# Reading a nanobody interface with an EthD domain-containing protein

The target is an EthD domain-containing protein: MIKVSVMYPNAQGVSFDHDYYKTTHMPLVKSKMGNALHHYTVDKGLAGGAGDAPAFVAMGHLLVDSVEAFQAAFGPHAKEIMADIPNYTNASPVIVISEVTVEKG

The starting nanobody, numbered sequentially along its chain: EVQLLESGGGEVQPGGSLRLSCAASGFTVSSRIMSWYRQAPGKQREWVSTIMSTGATFYAESVKGRFTISRDNAKNTLYLQMSSLRAEDTAVYYCATGTNIAEFGQPDGQDYWGQGTLVTVKP

The two are predicted to dock like this:
Amino acid sequence: MIKVSVMYPNAQGVSFDHDYYKTTHMPLVKSKMGNALHHYTVDKGLAGGAGDAPAFVAMGHLLVDSVEAFQAAFGPHAKEIMADIPNYTNASPVIVISEVTVEKG
Amino acid sequence: EVQLLESGGGEVQPGGSLRLSCAASGFTVSSRIMSWYRQAPGKQREWVSTIMSTGATFYAESVKGRFTISRDNAKNTLYLQMSSLRAEDTAVYYCATGTNIAEFGQPDGQDYWGQGTLVTVKP
């Protein structure tokens, strides 16, 4: 299983519409990826580790079986999904693809 | 100016091997997502393999275990080692590059393409 983390940097001048992101954008992503997207989270940044501003204002995390499964499900819709970003933020996301080596409750 | 030039195509018997090369200029192959695609007559261009700037490699299911993508940073060249070739591998092979990890494997997400090199696997 892999995780695709889409993280929006917190910086001067950044605006972020959390309601649009969670109620419109992320459901759009789920609708395009269908069953290939097992699980996702929508995170609002609360604080950095020193009690300061968080490094990321928001994050989305996508759990998918493999990088190839992500490519097959997300890739054909990538341009449409990314074209929606200006509707909720002026930030450019940082994207990381990780292998989930342990998942515990 | 970015240019990609494929070579190494030709005719081969079933079960045979070929190595394709893609000479890059105008950028460093290790700084980009590099991919191979192929297009059989009358078919859409399809993804074959990708190597990330980190060296991580990914393969279409139809070629996994038979094809190996690699690069030589000193020669600024991308390679595709093809083995156990089958008739269905007959196609024009293209190298391509893009910068967006979310669009890898999508032909319309690539910034630059080579001219292609023909691989023919005899029936």

All structures and outcomes here are computed predictions, and none has been checked by experiment.

## CDR2 and the hydrophobic stretch of CDR3

The first variant pairs F58N with I101W. The binder's F58, in CDR2, rests against target V67 and E68, while I101, in CDR3, lies on the target's strand residues I95 and I97. The result is a large predicted loss, and the starting design stays. No reliable binding pose emerges. Tryptophan may be too bulky for the strand surface, but either replacement could be responsible.

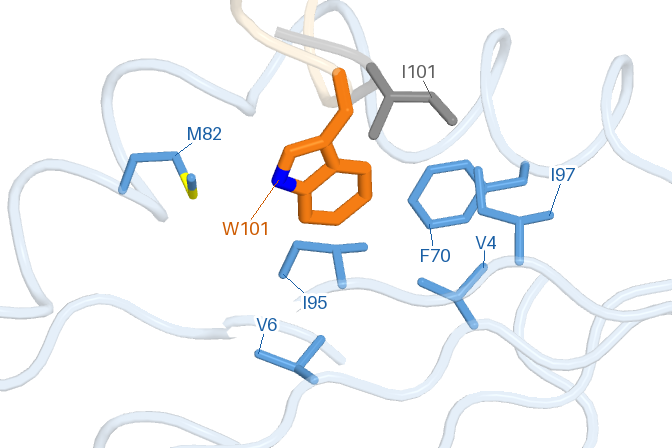
I101W, with the old side chain in gray, the new one in orange and target residues, including I95 and I97, in blue. Only one of the repeated predictions is pictured each time, with dashes for its possible hydrogen bonds; only those that persist from model to model count as bonds in the text.

Next come F58G and A102L, which remove the ring beside target V67 and E68 and enlarge an alanine that touches target F74. This variant comes out ahead in the prediction and becomes the best design so far. L102 reaches target F70, F74, M82 and I95, while G58 only grazes E68. Elsewhere, binder M52 meets target V67, binder F104 meets F70, and binder Y59 gains a backbone hydrogen bond to E68. Leucine probably fills a hydrophobic pocket, and glycine may let CDR2 settle closer, though their contributions cannot be separated.

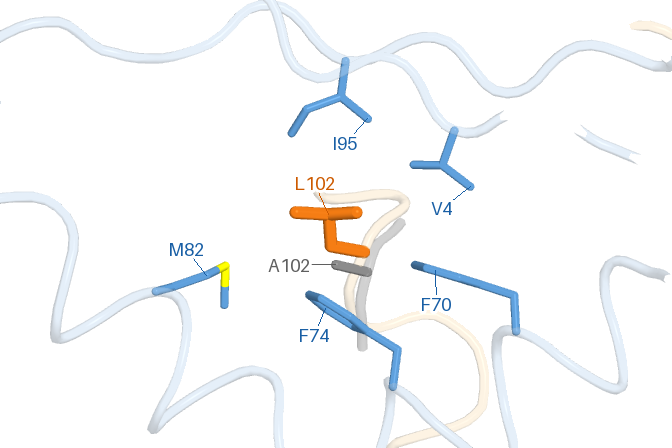
A102L among target V4, F70, F74, M82 and I95.

V29I changes a CDR1 residue with no lasting target contact, and Y59R changes the tyrosine whose backbone bonds to target E68. Predicted binding is stronger, and both replacements are carried forward. R59 keeps the backbone bond and adds a salt bridge to E68, while binder K64 loses its own bridge to that glutamate. Since I29 still makes no steady contact, the new charge pair is the likelier cause.

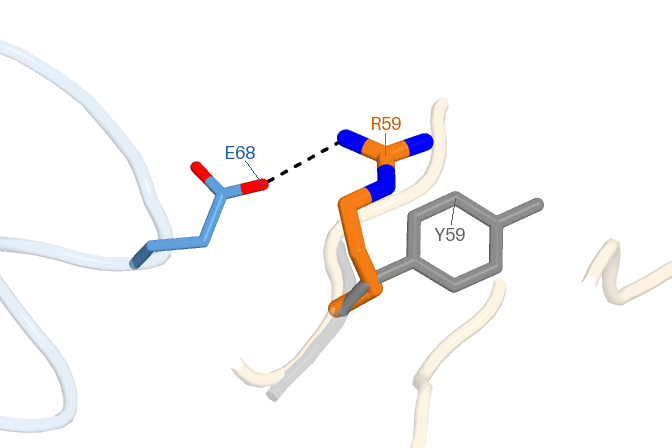
Y59R beside target E68.

## Along the target's helical face

G105F puts a large ring on a binder glycine whose backbone hydrogen-bonds to target Q71. The variant falls far behind in the prediction and is set aside. It has no dependable pose. A backbone this close to a helix probably leaves little room for a side chain, and glycine can also adopt conformations that strain other residues.

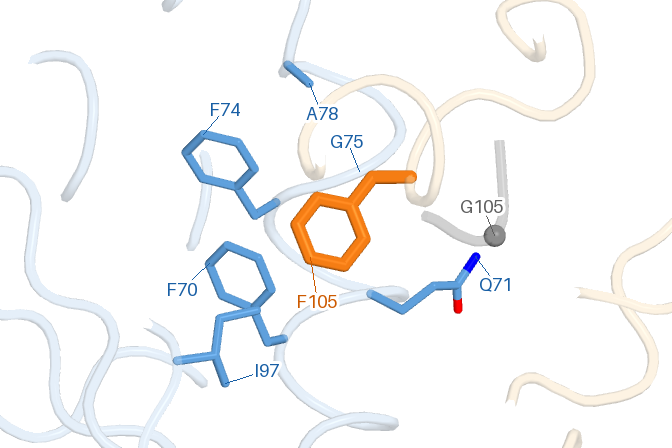
G105F, laid onto the earlier design's pose, near target Q71, F74 and G75.

In CDR2, M52F replaces the methionine lying against target V67. This brings a predicted gain, and F52 joins the best design so far. The ring touches the same valine, while binder N100 loses its packing against target M82. A rigid, nonpolar ring plausibly covers V67 better than a flexible methionine does.

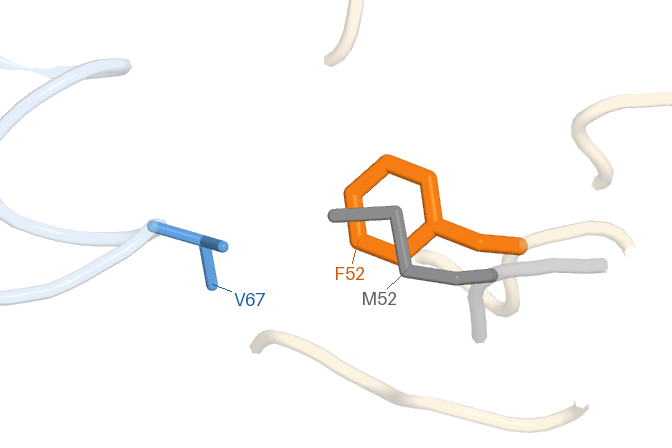
M52F next to target V67.

F104N and Q106M are tried together. Binder F104 sits against target V67, F70 and Q71, and Q106 against G75 and P76. Predicted binding is much weaker, so neither is kept. The model finds no convincing complex. Trading a hydrophobic ring for a small amide is a likely cost, although the methionine may contribute.

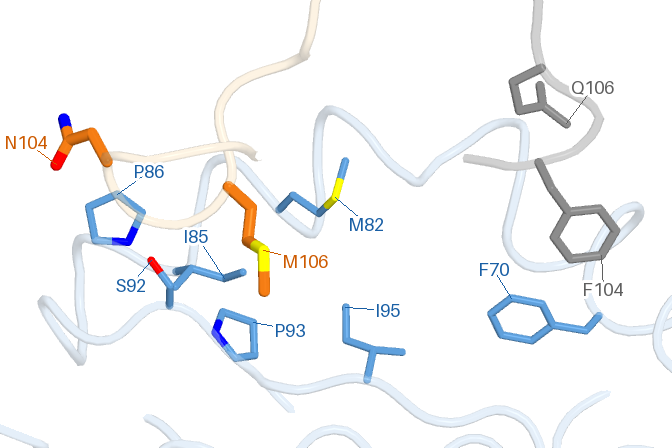
F104N and Q106M, laid onto the earlier design's pose, with target residues including F70, M82 and I95.

The pair D108Y and G109Y alters the binder near target K79, which D108 holds through packing and a backbone hydrogen bond and G109 only brushes. A large predicted loss follows, and the pair is dropped. With no trustworthy pose to inspect, one can only suspect that the added rings crowd the lysine or reshape CDR3.

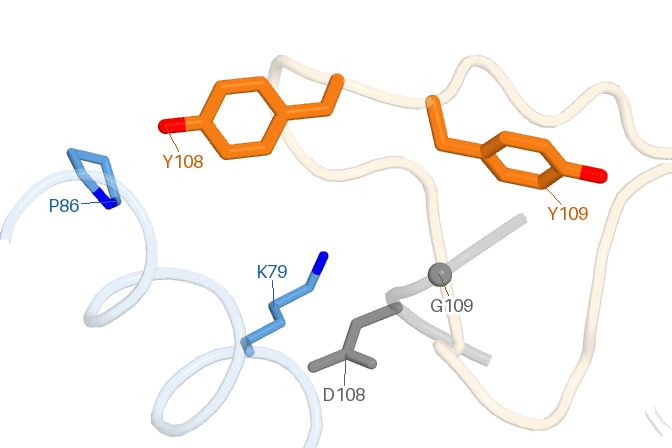
D108Y and G109Y, laid onto the earlier design's pose, with target K79 and P86.

## The pocket between helix and strand

I101L and F104Y are conservative replacements of the binder isoleucine on target I95 and I97 and the phenylalanine on V67, F70 and Q71. The prediction is essentially unchanged, and the best design so far stands. Both residues keep their partners. L101 adds target V96, Y104 adds I97 and a hydrogen bond to the backbone of V67, and binder N100 returns to target M82. Extra contacts need not improve a design, perhaps here because a buried hydroxyl must give up its bonds to water.

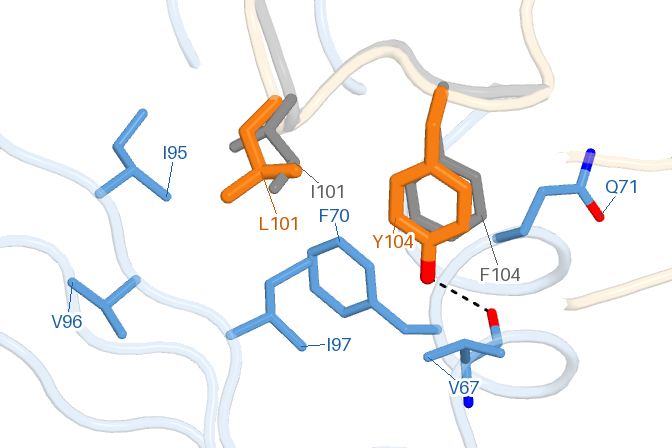
F104Y and I101L with target V67, F70, Q71, I95, V96 and I97.

N100D and L102D introduce negative charges where binder N100 skims target M82 and I95 and L102 nestles among F70, F74, M82 and I95. The variant is predicted to bind far more weakly and is discarded. No pose is well supported. Burying a carboxylate among nonpolar side chains is costly, which makes L102D the main suspect.

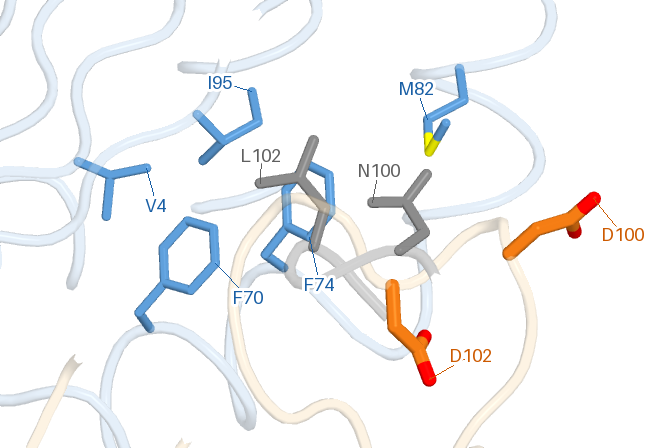
L102D and N100D with target V4, F70, F74, M82 and I95.

L102V shortens that same pocket leucine, while G105A adds a methyl group to the glycine bonded to target Q71. Together they come out far behind in the prediction, and neither is retained. The model cannot place this binder with confidence. Valine may underfill the pocket, alanine may crowd the helix, or both.

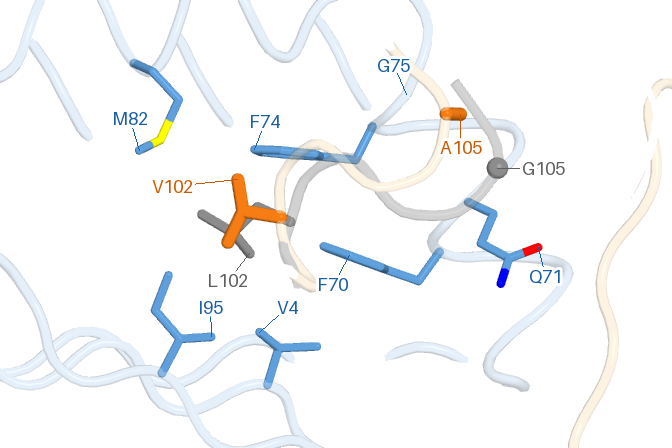
L102V and G105A with target residues including F70, Q71, F74 and G75.

Another variant enlarges the pocket leucine with L102F and uses D108Q to neutralize the aspartate against target K79. Predicted binding is weaker, so L102 and D108 remain. F102 keeps leucine's partners and also reaches target V6, and binder N100 regains M82. Q108 still touches K79 but loses the backbone hydrogen bond. That lost bond, or a ring too large for the pocket, may outweigh the added packing.

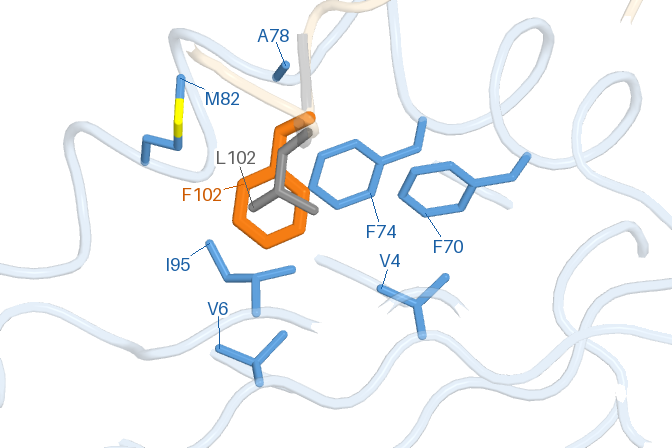
L102F among target residues including V6, F70, F74, M82 and I95.

I101V and F104L shrink the binder side chains lying, respectively, on target I95 and I97 and on V67, F70 and Q71. The outcome is a predicted loss, and the variant is left behind. V101 keeps its strand contacts, but L104 holds only Q71, and binder G105 loses its hydrogen bond to that residue. This suggests that the ring at 104 both covers the helix and positions the neighboring backbone.

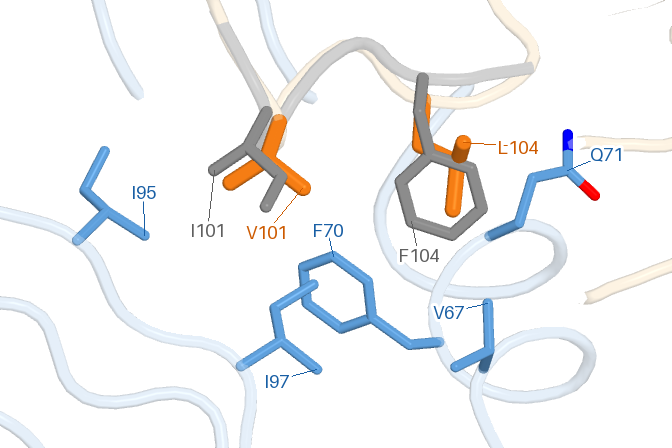
F104L and I101V with target V67, F70, Q71, I95 and I97.

## Around target E68, P76 and K79

R59Y restores tyrosine in place of the arginine paired with target E68, and Q106D puts an acid where glutamine lies over target G75 and P76. Predicted binding is far weaker, and both are rejected. Y59 keeps only the backbone bond, as binder K64 resumes the salt bridge to E68. D106 leaves G75 and P76 and merely grazes target K79, against which binder E103 no longer packs. Both sites lose contacts, so both probably share the cost.

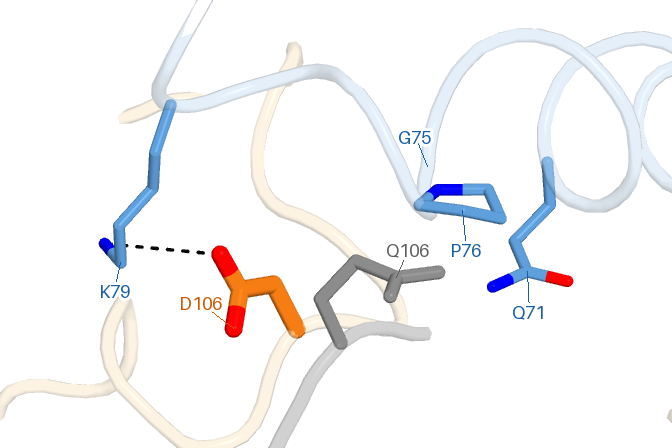
Q106D near target Q71, G75, P76 and K79.

G58N adds a side chain where the binder lightly touches target V67 and E68, and Q106G removes the one covering G75 and P76. This variant trails far behind in the prediction and is not kept. It yields no credible pose. Lost helix packing and a floppier CDR3 could explain this, as could crowding at position 58.

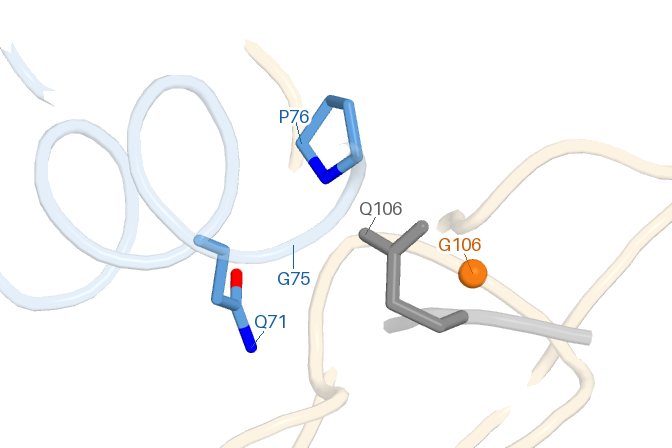
Q106G near target Q71, G75 and P76.

E103G removes a binder glutamate that lies against target K79 and M82 and forms a salt bridge with the lysine. With it comes G109A, at a glycine just within reach of K79. The pair is predicted to bind more weakly, leaving the best design so far unchanged. Neither new residue holds a steady contact, and binder D108 loses its backbone bond to K79. The likely cause is a looser grip on that lysine.

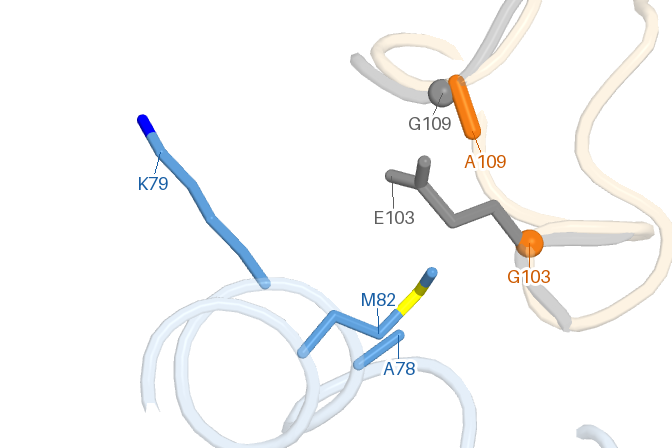
E103G and G109A with target A78, K79 and M82.

## Strand and helix surfaces flanking the pocket

T57K and I101K place lysines at a binder threonine that skims target V67 and E68 and at the isoleucine on I95 and I97. The predicted loss is large, and neither is carried forward. No clear pose forms. A charge on the nonpolar strand surface is the more obvious problem, though T57K is not tested alone.

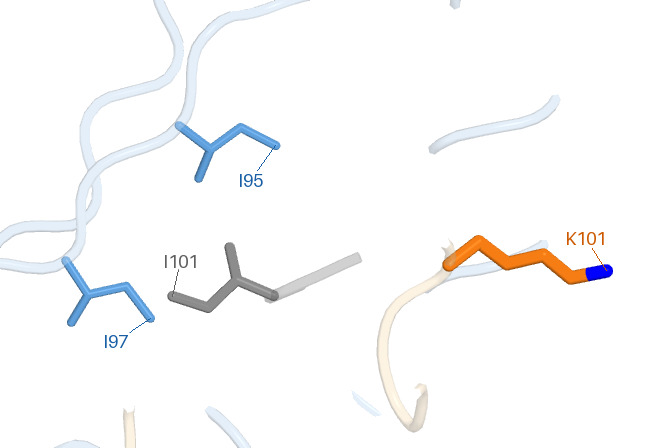
I101K, laid onto the earlier design's pose, beside target I95 and I97.

Q106I changes only the binder glutamine over target G75 and P76. Predicted binding is much weaker, so the glutamine stays. There is no reliable pose whose contacts could explain why. Isoleucine is nonpolar and branches near the backbone, and the site may need glutamine's combination of reach and neutral polarity, which methionine, aspartate and glycine also lack.

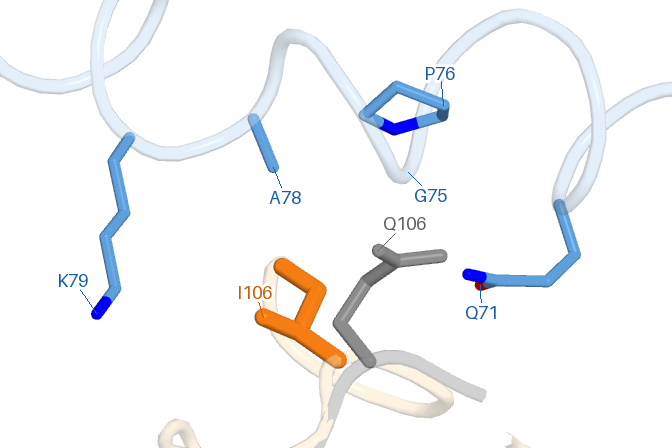
Q106I near target Q71, G75, P76, A78 and K79.

F52H exchanges the binder ring on target V67 for a smaller, more polar one. It comes out far behind in the prediction, and F52 is retained. The model settles on no firm pose. Since phenylalanine also outranks methionine here, the valine seems to favor a partner that is both broad and nonpolar.

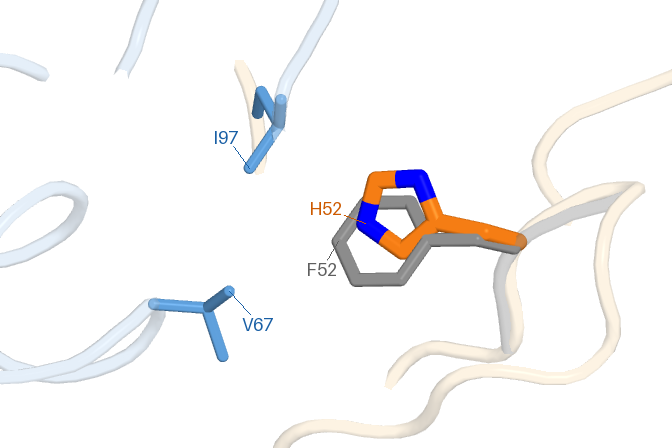
F52H, laid onto the earlier design's pose, with target V67 and I97.

## The whole interface

The best design overall carries V29I, M52F, F58G, Y59R and A102L. It is predicted to bind far more tightly than the starting nanobody, with a confidently modelled interface.

Its sequence is: EVQLLESGGGEVQPGGSLRLSCAASGFTISSRIMSWYRQAPGKQREWVSTIFSTGATGRAESVKGRFTISRDNAKNTLYLQMSSLRAEDTAVYYCATGTNILEFGQPDGQDYWGQGTLVTVKP

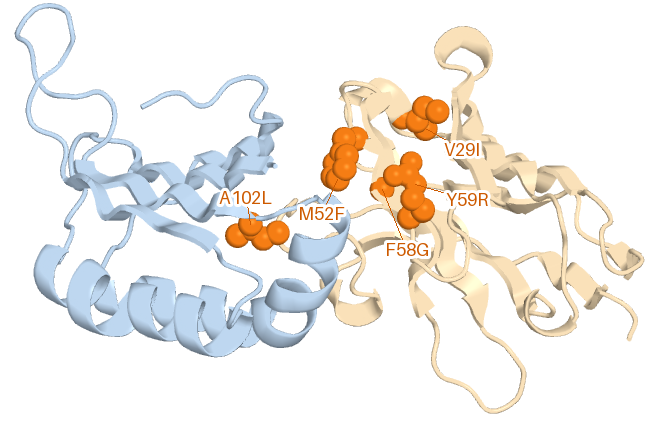
The final complex, with the target in pale blue, the binder in pale orange and side chains that differ from the start as orange spheres.

The predictions favor a hydrophobic center supplied by the binder's CDR3: a medium aliphatic residue at 101 on target I95 and I97, leucine at 102 among F70, F74, M82 and I95, and an aromatic ring at 104 against V67, F70 and Q71. In CDR2 they favor phenylalanine at 52 on target V67, and they accommodate glycine at 58.

Around that center, they favor binder R59 paired with target E68, binder E103 and D108 holding target K79, and binder Q106 over target G75 and P76. Glycine is preferred at 105, where the backbone bonds to target Q71, a residue also touched by the binder's framework W47.

The clearest things to avoid, each a large predicted loss on its own, are a bulky ring at 105, isoleucine at 106 and histidine at 52. Paired replacements also argue, less directly, against charges at 101 or 102, smaller nonaromatic residues at 104, and disturbing the loop around target K79.